# Reading an Interface: A Minibinder on an Odorant-Binding Protein

The target is general odorant-binding protein 72 isoform X1 from the beetle Onthophagus taurus; proteins of this family typically carry small odor molecules. The binder is an 86-residue minibinder. Every structure and every outcome here is computed, not measured.

Target sequence: MKGFTAILILFGYVTYCLTANSVSLINLQILFYFISFIGKLTEEQVIQAGKLMRKSCKSKTKSEDAELDQIKSGNFKGITKKGKCYVACILQMTRLVSPDGHLDYNIAKSRVPTLPEPRRAPTLHALEVCKDEGLELTDKCEIAFILAQCFYNDTPEVFKLFNLCGS

Starting design: NKLKKKIKKKLKKFFKLYKDKDGGISDAEFNEFINSLLSLEDDIESEDEYDLLFDVFHAIEDVLIKNGGDFKNVTKEDAEEIAKKV

The predicted pose of the binder on its target:
Amino acid sequence: MKGFTAILILFGYVTYCLTANSVSLINLQILFYFISFIGKLTEEQVIQAGKLMRKSCKSKTKSEDAELDQIKSGNFKGITKKGKCYVACILQMTRLVSPDGHLDYNIAKSRVPTLPEPRRAPTLHALEVCKDEGLELTDKCEIAFILAQCFYNDTPEVFKLFNLCGS
Amino acid sequence: NKLKKKIKKKLKKFFKLYKDKDGGISDAEFNEFINSLLSLEDDIESEDEYDLLFDVFHAIEDVLIKNGGDFKNVTKEDAEEIAKKV
Repeated sequence: MKGFTAILILFGYVTYCLTANSVSLINLQILFYFISFIGKLTEEQVIQAGKLMRKSCKSKTKSEDAELDQIKSGNFKGITKKGKCYVACILQMTRLVSPDGHLDYNIAKSRVPTLPEPRRAPTLHALEVCKDEGLELTDKCEIAFILAQCFYNDTPEVFKLFNLCGS
Repeated sequence: NKLKKKIKKKLKKFFKLYKDKDGGISDAEFNEFINSLLSLEDDIESEDEYDLLFDVFHAIEDVLIKNGGDFKNVTKEDAEEIAKKV
């Protein structure tokens, strides 16, 4: 039994070393530690906050549930100005965009660690892919609509949660 | 207004707990605090009140990010910055 236990410990150590190089190991342990402390919000809290955002932004834009549910499903056909401005309102409330309506990649990236762990890597990927969308536009509602389509095309699960927190 | 008073009461309760525990707030205690703020949904009567509540959430988020994801190093100035939103 002691020899079997030593083999299991050695196997675990070898597996650990093979999955990280020595330089990255120290950096990964430090990053892992900070992410664990920053990830304070539960999935339920994110969903509930999103429902509040939908209520607020639906009221502000006077948008209709049918159109918002259409956006939530990733169907962007025939979306009206009210629906586009709803998306802009959501992006502003989540602080993903600057006051001019453009994606603030550095600010958005800095806030990703507050998300539940399963959402972090997909959200970072979507932010990187979409960071230059709509730069030539000045209409906040049109910028937001293009950003929402980019997020949906990259990571539908992340998109649905940003807009679905209003479901 | 009524919402502002409720938010101030919940902030005062939380920061008293923080002070009494010398910053040793558990994840469960933090989540209870966040849930208590989220429960104020029923007291929101205007668009400005949604904005107020989210200003408070954003101030809390900023303090967490500044302090490495916990409240161990939250200063009196950080607590005052959150309270300013109300």

In the model, two binder helices do most of the work. On helix 2, D27 forms a salt bridge with target K40, F30 lies against K40, and N31 and N35 hydrogen-bond to target Q45. Further along, L38 covers target Q45, Q48 and A49, while E41 pairs with target K55. On helix 3, E47 and D51 meet target K60, Y50 rests on target K55 and S56, and F54 fills a greasy patch of target L52, M53 and M93. H58, E61 and D62 gather around target R95. The starting design is the first template; an edited candidate replaces it only if the calculation favors the candidate.

1. On helix 3, what do E to S at position 47 and D to T at position 62 do together? The candidate is strongly disfavored by the calculation, so the template stays. E47 had hydrogen-bonded to target S59 and to the backbone of K60; S47 only touches K60. D62 had a salt bridge with target R95, and T62 has no steady contact. E61 also loses its salt bridge with R95. A likely reason is the loss of negative charge beside basic residues, though the two edits are not separated.

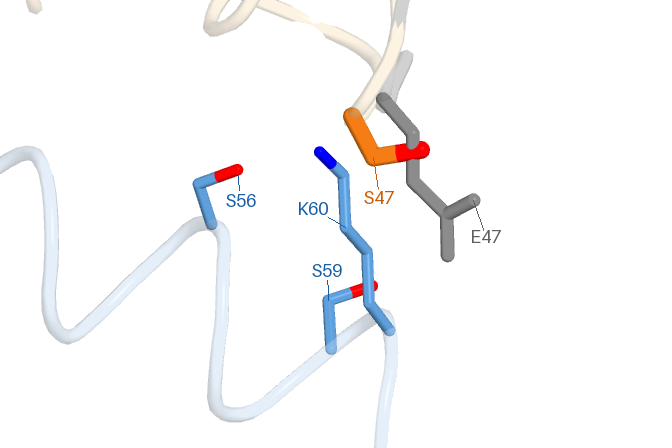
E to S at position 47, with the old side chain in gray, the new one in orange and target residues S56, S59 and K60 in blue. These views use one predicted model apiece and draw its polar contacts as dashes; only those that persist from model to model count as bonds in the text.

2. What if F becomes L at position 54, in helix 3, and D becomes W at position 70, in a loop? By the model, this candidate is much less likely to bind, and the template is kept. F54 had sat against target L52, M53 and M93, while D70 touched nothing steadily. The candidate's predicted pose is too uncertain to read new contacts from. Leucine is smaller than phenylalanine and may fill the greasy patch less well, but W70 could share the blame.

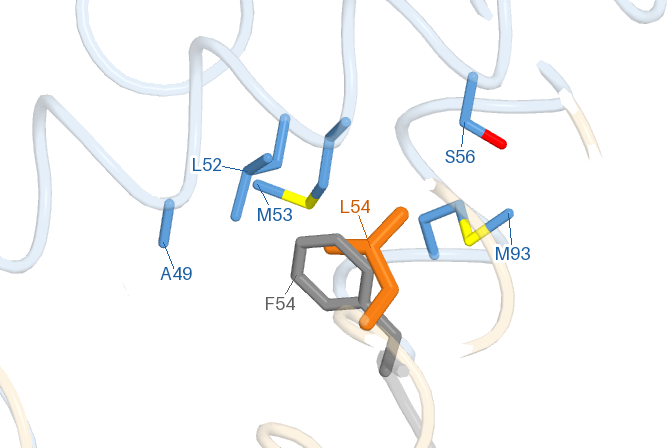
F to L at position 54, with target residues A49, L52, M53, S56 and M93.

3. Can helix 2 take two aromatic residues, with L to F at position 38 and E to Y at position 41? Predicted affinity decreases sharply, and the template does not change. F38 keeps all of L38's contacts, with target Q45, Q48 and A49. Y41 still touches target L52 but loses E41's salt bridge with target K55. Tyrosine carries no negative charge to offer that lysine, which may explain the drop.

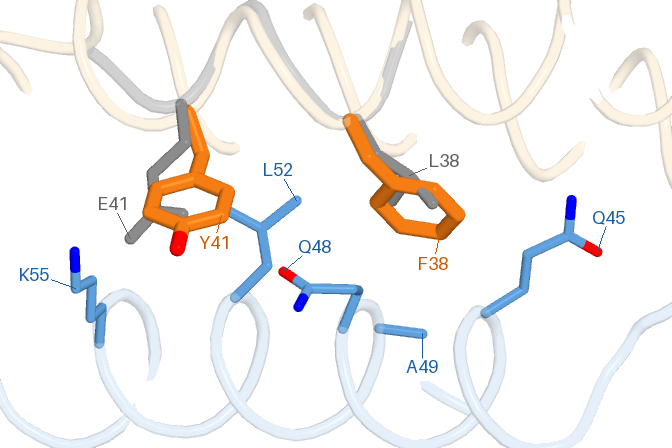
L to F at position 38 and E to Y at position 41, with target residues Q45, Q48, A49, L52 and K55.

4. How does L to F at position 38 fare when its partner is instead G to K at position 68, in a loop? The calculation sees practically no difference, so the template is retained. F38 again covers target Q45, Q48 and A49, and position 68 has no steady contact before or after. N31 now reaches target Q45 with its side chain rather than its backbone. Phenylalanine, also greasy and somewhat larger, seems tolerated here, which shifts suspicion for the previous result toward Y41.

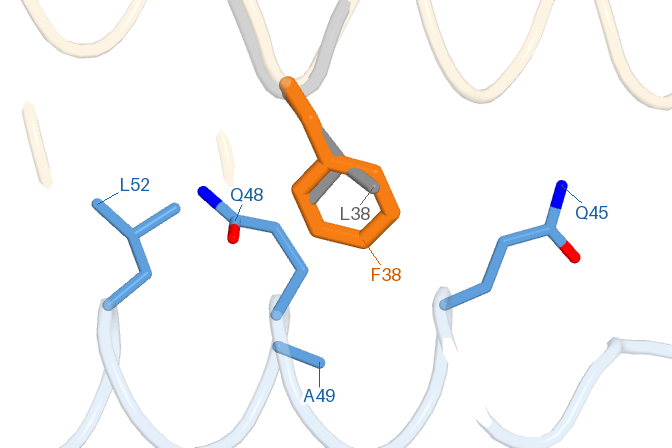
L to F at position 38, with target residues Q45, Q48, A49 and L52.

5. What follows from N to D at position 35, in helix 2, plus A to K at position 79, in helix 4? This candidate is favored by the calculation and becomes the new template. D35 keeps the hydrogen bond to target Q45 that N35 had made, and position 79 has no steady target contact with either residue. The listed contacts therefore don't explain the gain, nor do they show which edit matters.

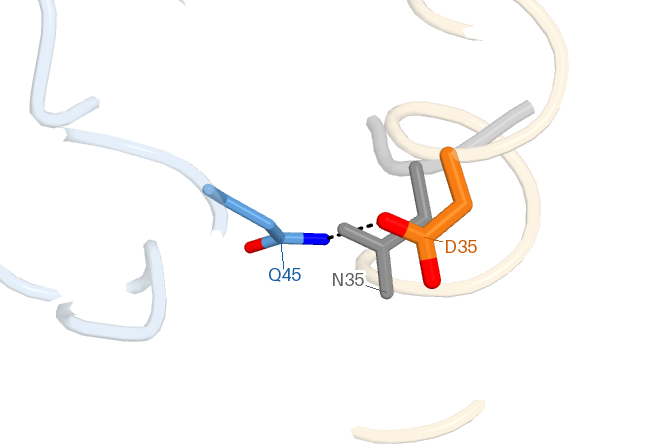
N to D at position 35, with target residue Q45.

6. Does the interface accept L to Q at position 38, alongside L to F at position 64 on helix 3? It is far less likely to bind, by the model, and the template holds. L38 had covered target Q45 and Q48, and L64 had touched target I38. No trustworthy pose emerges for the candidate, so its contacts are unknown. Glutamine puts a polar group where a greasy one had been, a plausible cost, but F64 changes at the same time.

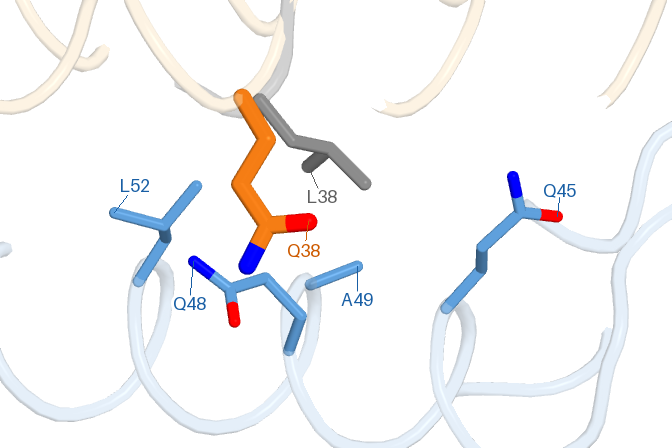
L to Q at position 38, laid onto the earlier design's pose, with target residues Q45, Q48, A49 and L52.

7. What is the effect of N to E at position 31, in helix 2, with I to Q at position 60, in helix 3? There is a large predicted loss, and the template stays in place. The backbone of residue 31 still hydrogen-bonds to target Q45, but the side chain leaves Q45 and lies against target T42 instead. Position 60 has no steady contact either way. A charged side chain may suit the spot beside Q45 less well than a neutral amide, though Q60 may also contribute.

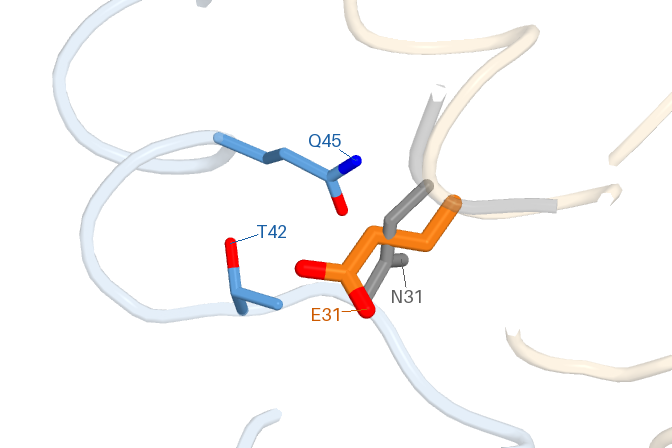
N to E at position 31, with the old binder laid onto the new pose and target residues T42 and Q45.

8. Now D becomes L at position 35 and D becomes Q at position 62: what does losing both acids do? The candidate is heavily disfavored by the calculation, leaving the template as it was. D35 had hydrogen-bonded to target Q45, and D62 had formed a salt bridge with target R95. The new pose is too unsure to interpret. Still, leucine cannot hydrogen-bond through its side chain and glutamine has no charge to pair with arginine, so either loss could matter.

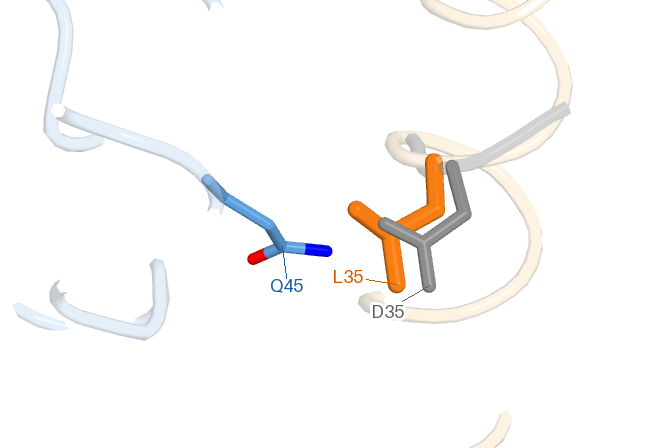
D to L at position 35, laid onto the earlier design's pose, with target residue Q45.

9. Could I to M at position 34, in helix 2, and E to N at position 47, in helix 3, work as a pair? Predicted affinity increases, and the pair enters the template. I34 had touched target L41 and Q45; M34 touches F37 and L41. N47 keeps the hydrogen bond to target S59 and the contact with K60, but gives up the bond to K60's backbone. Methionine's long, greasy side chain may suit F37 and L41, although the gain cannot be assigned to one edit.

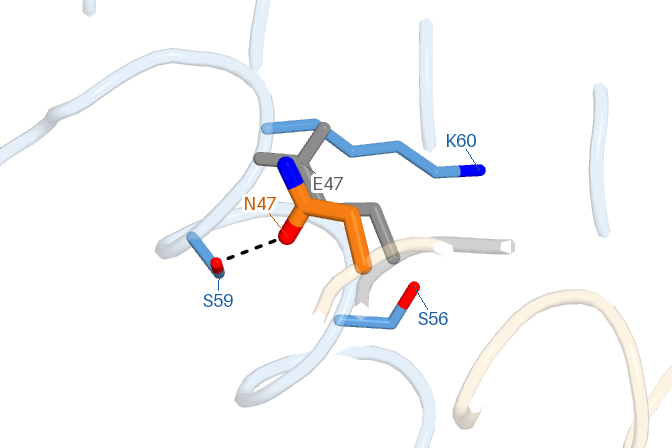
E to N at position 47, with target residues S56, S59 and K60.

10. Suppose two helix 2 side chains are shortened, L to V at position 38 and E to D at position 41. What then? The model predicts a steep loss, and the template is unchanged. V38 touches only target Q48, where L38 had also covered Q45 and A49. D41 keeps the salt bridge with target K55 and the contact with L52. Elsewhere, M34, I60 and L64 all come away from target F37. Valine's smaller size probably costs coverage, but D41 is not cleared.

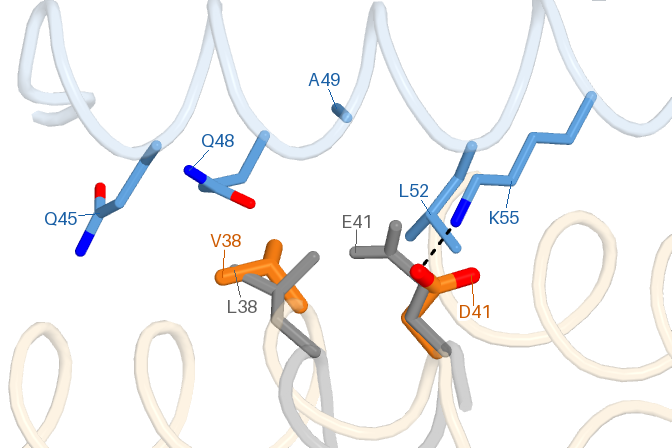
L to V at position 38 and E to D at position 41, with target residues Q45, Q48, A49, L52 and K55.

11. Would F to Y at position 30 and L to I at position 38, both in helix 2, be gentler? No: the candidate is far less likely to bind, by the model, and the template remains. Y30 makes only a faint contact with target K40, where F30 had rested firmly. I38 touches Q45 but not Q48 or A49. M34 leaves target F37 and L41, and F57 leaves F37. Isoleucine's branched shape may cover this surface less well than leucine's, but Y30 is tangled in the result.

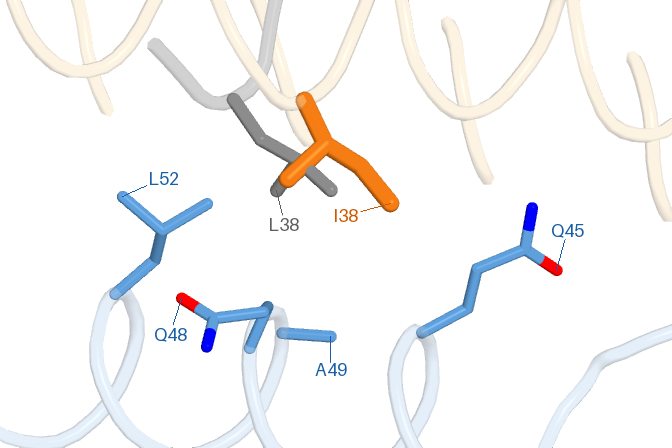
L to I at position 38, with target residues Q45, Q48, A49 and L52.

12. What do Y to V at position 18, in helix 1, and F to L at position 57, in helix 3, bring? They bring a predicted gain, and both go into the template. Position 18 has no steady contact before or after. L57 still touches target F37, as F57 had, while E61 gains a hydrogen bond to F37's backbone and L64 now touches target K40. The smaller leucine may leave its neighbors more room around F37, but V18 could also help in ways the contacts don't show.

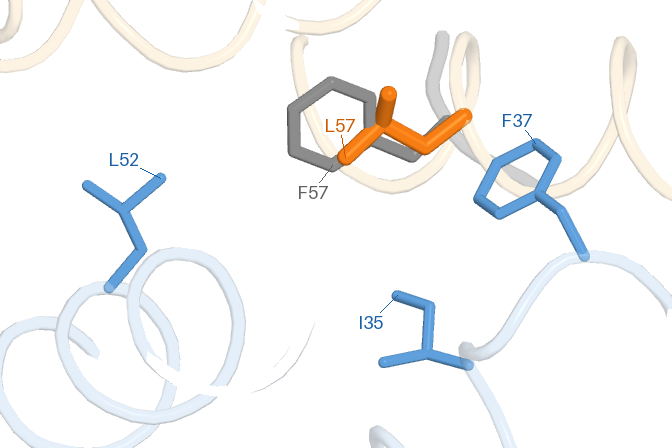
F to L at position 57, with target residues I35, F37 and L52.

13. Does L to F at position 38 look different on this template, joined by I to L at position 65, in helix 3? The prediction barely moves, and the candidate is not adopted. F38 keeps the contacts with target Q45, Q48 and A49, and L65 stays against target I38 as I65 had. E61 loses its hydrogen bond to F37's backbone. Each edit swaps one greasy side chain for another, which may be why so little changes.

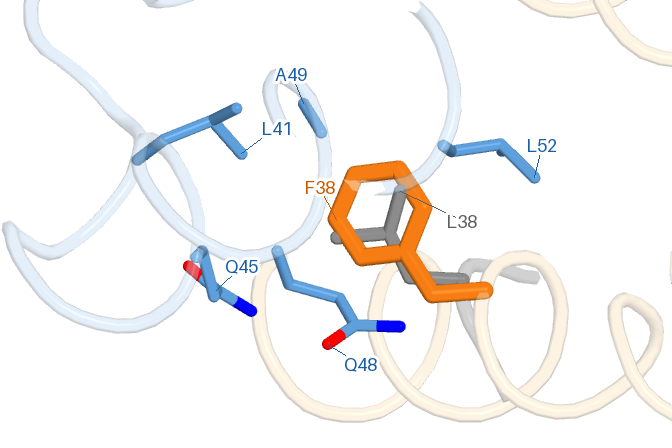
L to F at position 38, with target residues L41, Q45, Q48, A49 and L52.

14. What if N becomes D at position 31 while position 57 goes back from L to F? Predicted affinity falls a long way, so L57 and N31 stay in the template. D31 keeps the backbone hydrogen bond to target Q45 but loses its side-chain contact there. F57 has no steady contact, where L57 had touched target F37. F30 and M34 also leave F37, and E41 no longer rests on target K55. The bulkier phenylalanine may fit poorly here, yet D31 changes too.

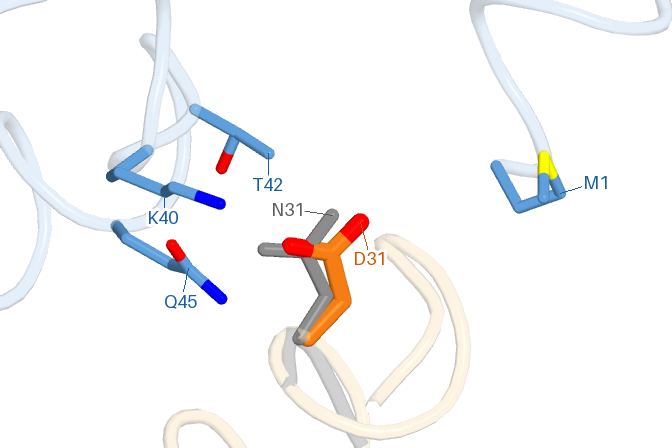
N to D at position 31, with the old binder laid onto the new pose and target residues M1, K40, T42 and Q45.

15. How does N to D at position 31 do with G to S at position 69, in a loop, instead? This candidate is disfavored by the calculation, plainly though less severely, and the template stands. The binder shifts on the target. D31 now bonds to Q45 through its side chain rather than its backbone, and S69 touches target K40 but loses G69's backbone hydrogen bond to it. F30 and M34 again leave F37. As with E31, an acid may suit this spot less well than asparagine, but S69 may be at fault.

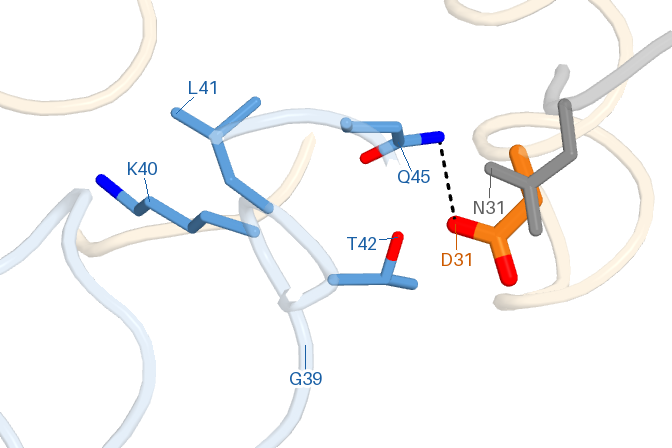
N to D at position 31, with target residues G39, K40, L41, T42 and Q45.

16. Finally, what do L to I at position 38 and E to M at position 61, in helix 3, do? The calculation strongly disfavors them, and the template is kept. E61 had paired with target R95 and hydrogen-bonded to F37's backbone; M61 touches target L41 and T114 instead. I38 again keeps only Q45. The pose shifts, and D55 forms a salt bridge with R95, evidently without making up the loss. Methionine has no charge to offer R95, a likely part of the cost.

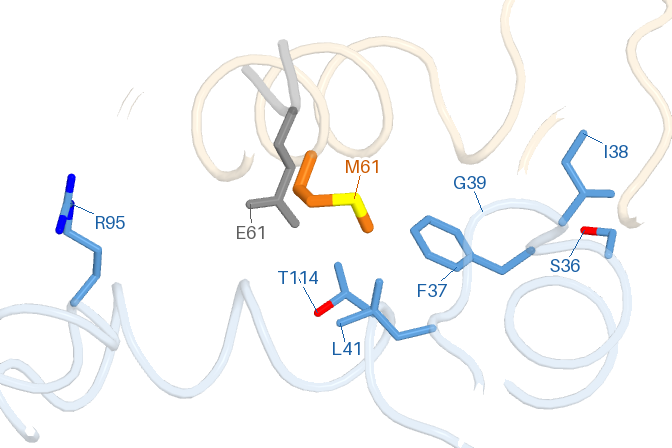
E to M at position 61, with target residues S36, F37, I38, G39, L41, R95 and T114.

The overall best is therefore the template set by candidate 12. It carries Y18V, I34M, N35D, E47N, F57L and A79K, and is predicted to be far better than the starting design.

Final design: NKLKKKIKKKLKKFFKLVKDKDGGISDAEFNEFMDSLLSLEDDIESNDEYDLLFDVLHAIEDVLIKNGGDFKNVTKEDKEEIAKKV

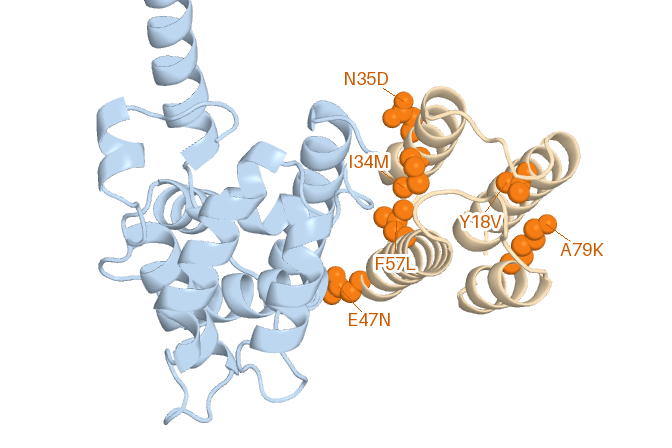
The whole final complex, with the target in pale blue, the binder in pale orange and the side chains that differ from the start as orange spheres.

What does this target want from a binder? The predictions favor a greasy side chain at position 38, against target Q45, Q48 and A49. Leucine serves, phenylalanine is about equal, and glutamine, valine and isoleucine appear only in candidates that fare badly, always with a second edit. Around target F37 and L41, the best design uses M34 and L57. Aromatic F30 and F54 are the safer choices at their positions, each tested only once and in company.

The target's basic residues call for acids: D27 near K40, E41 near K55, D51 near K60, and E61 and D62 near R95. Every candidate that removes the charge at 41, 61 or 62 does much worse, though never as a lone edit. Position 47 needs less: asparagine, which keeps the bond to S59, sits in a favored pair, while serine, which loses it, sits in a poor one. Beside Q45, the predictions favor asparagine at 31 over either acid, and aspartate at 35 over leucine. The edits at 18 and 79 touch nothing steadily, so their share in the gains stays open.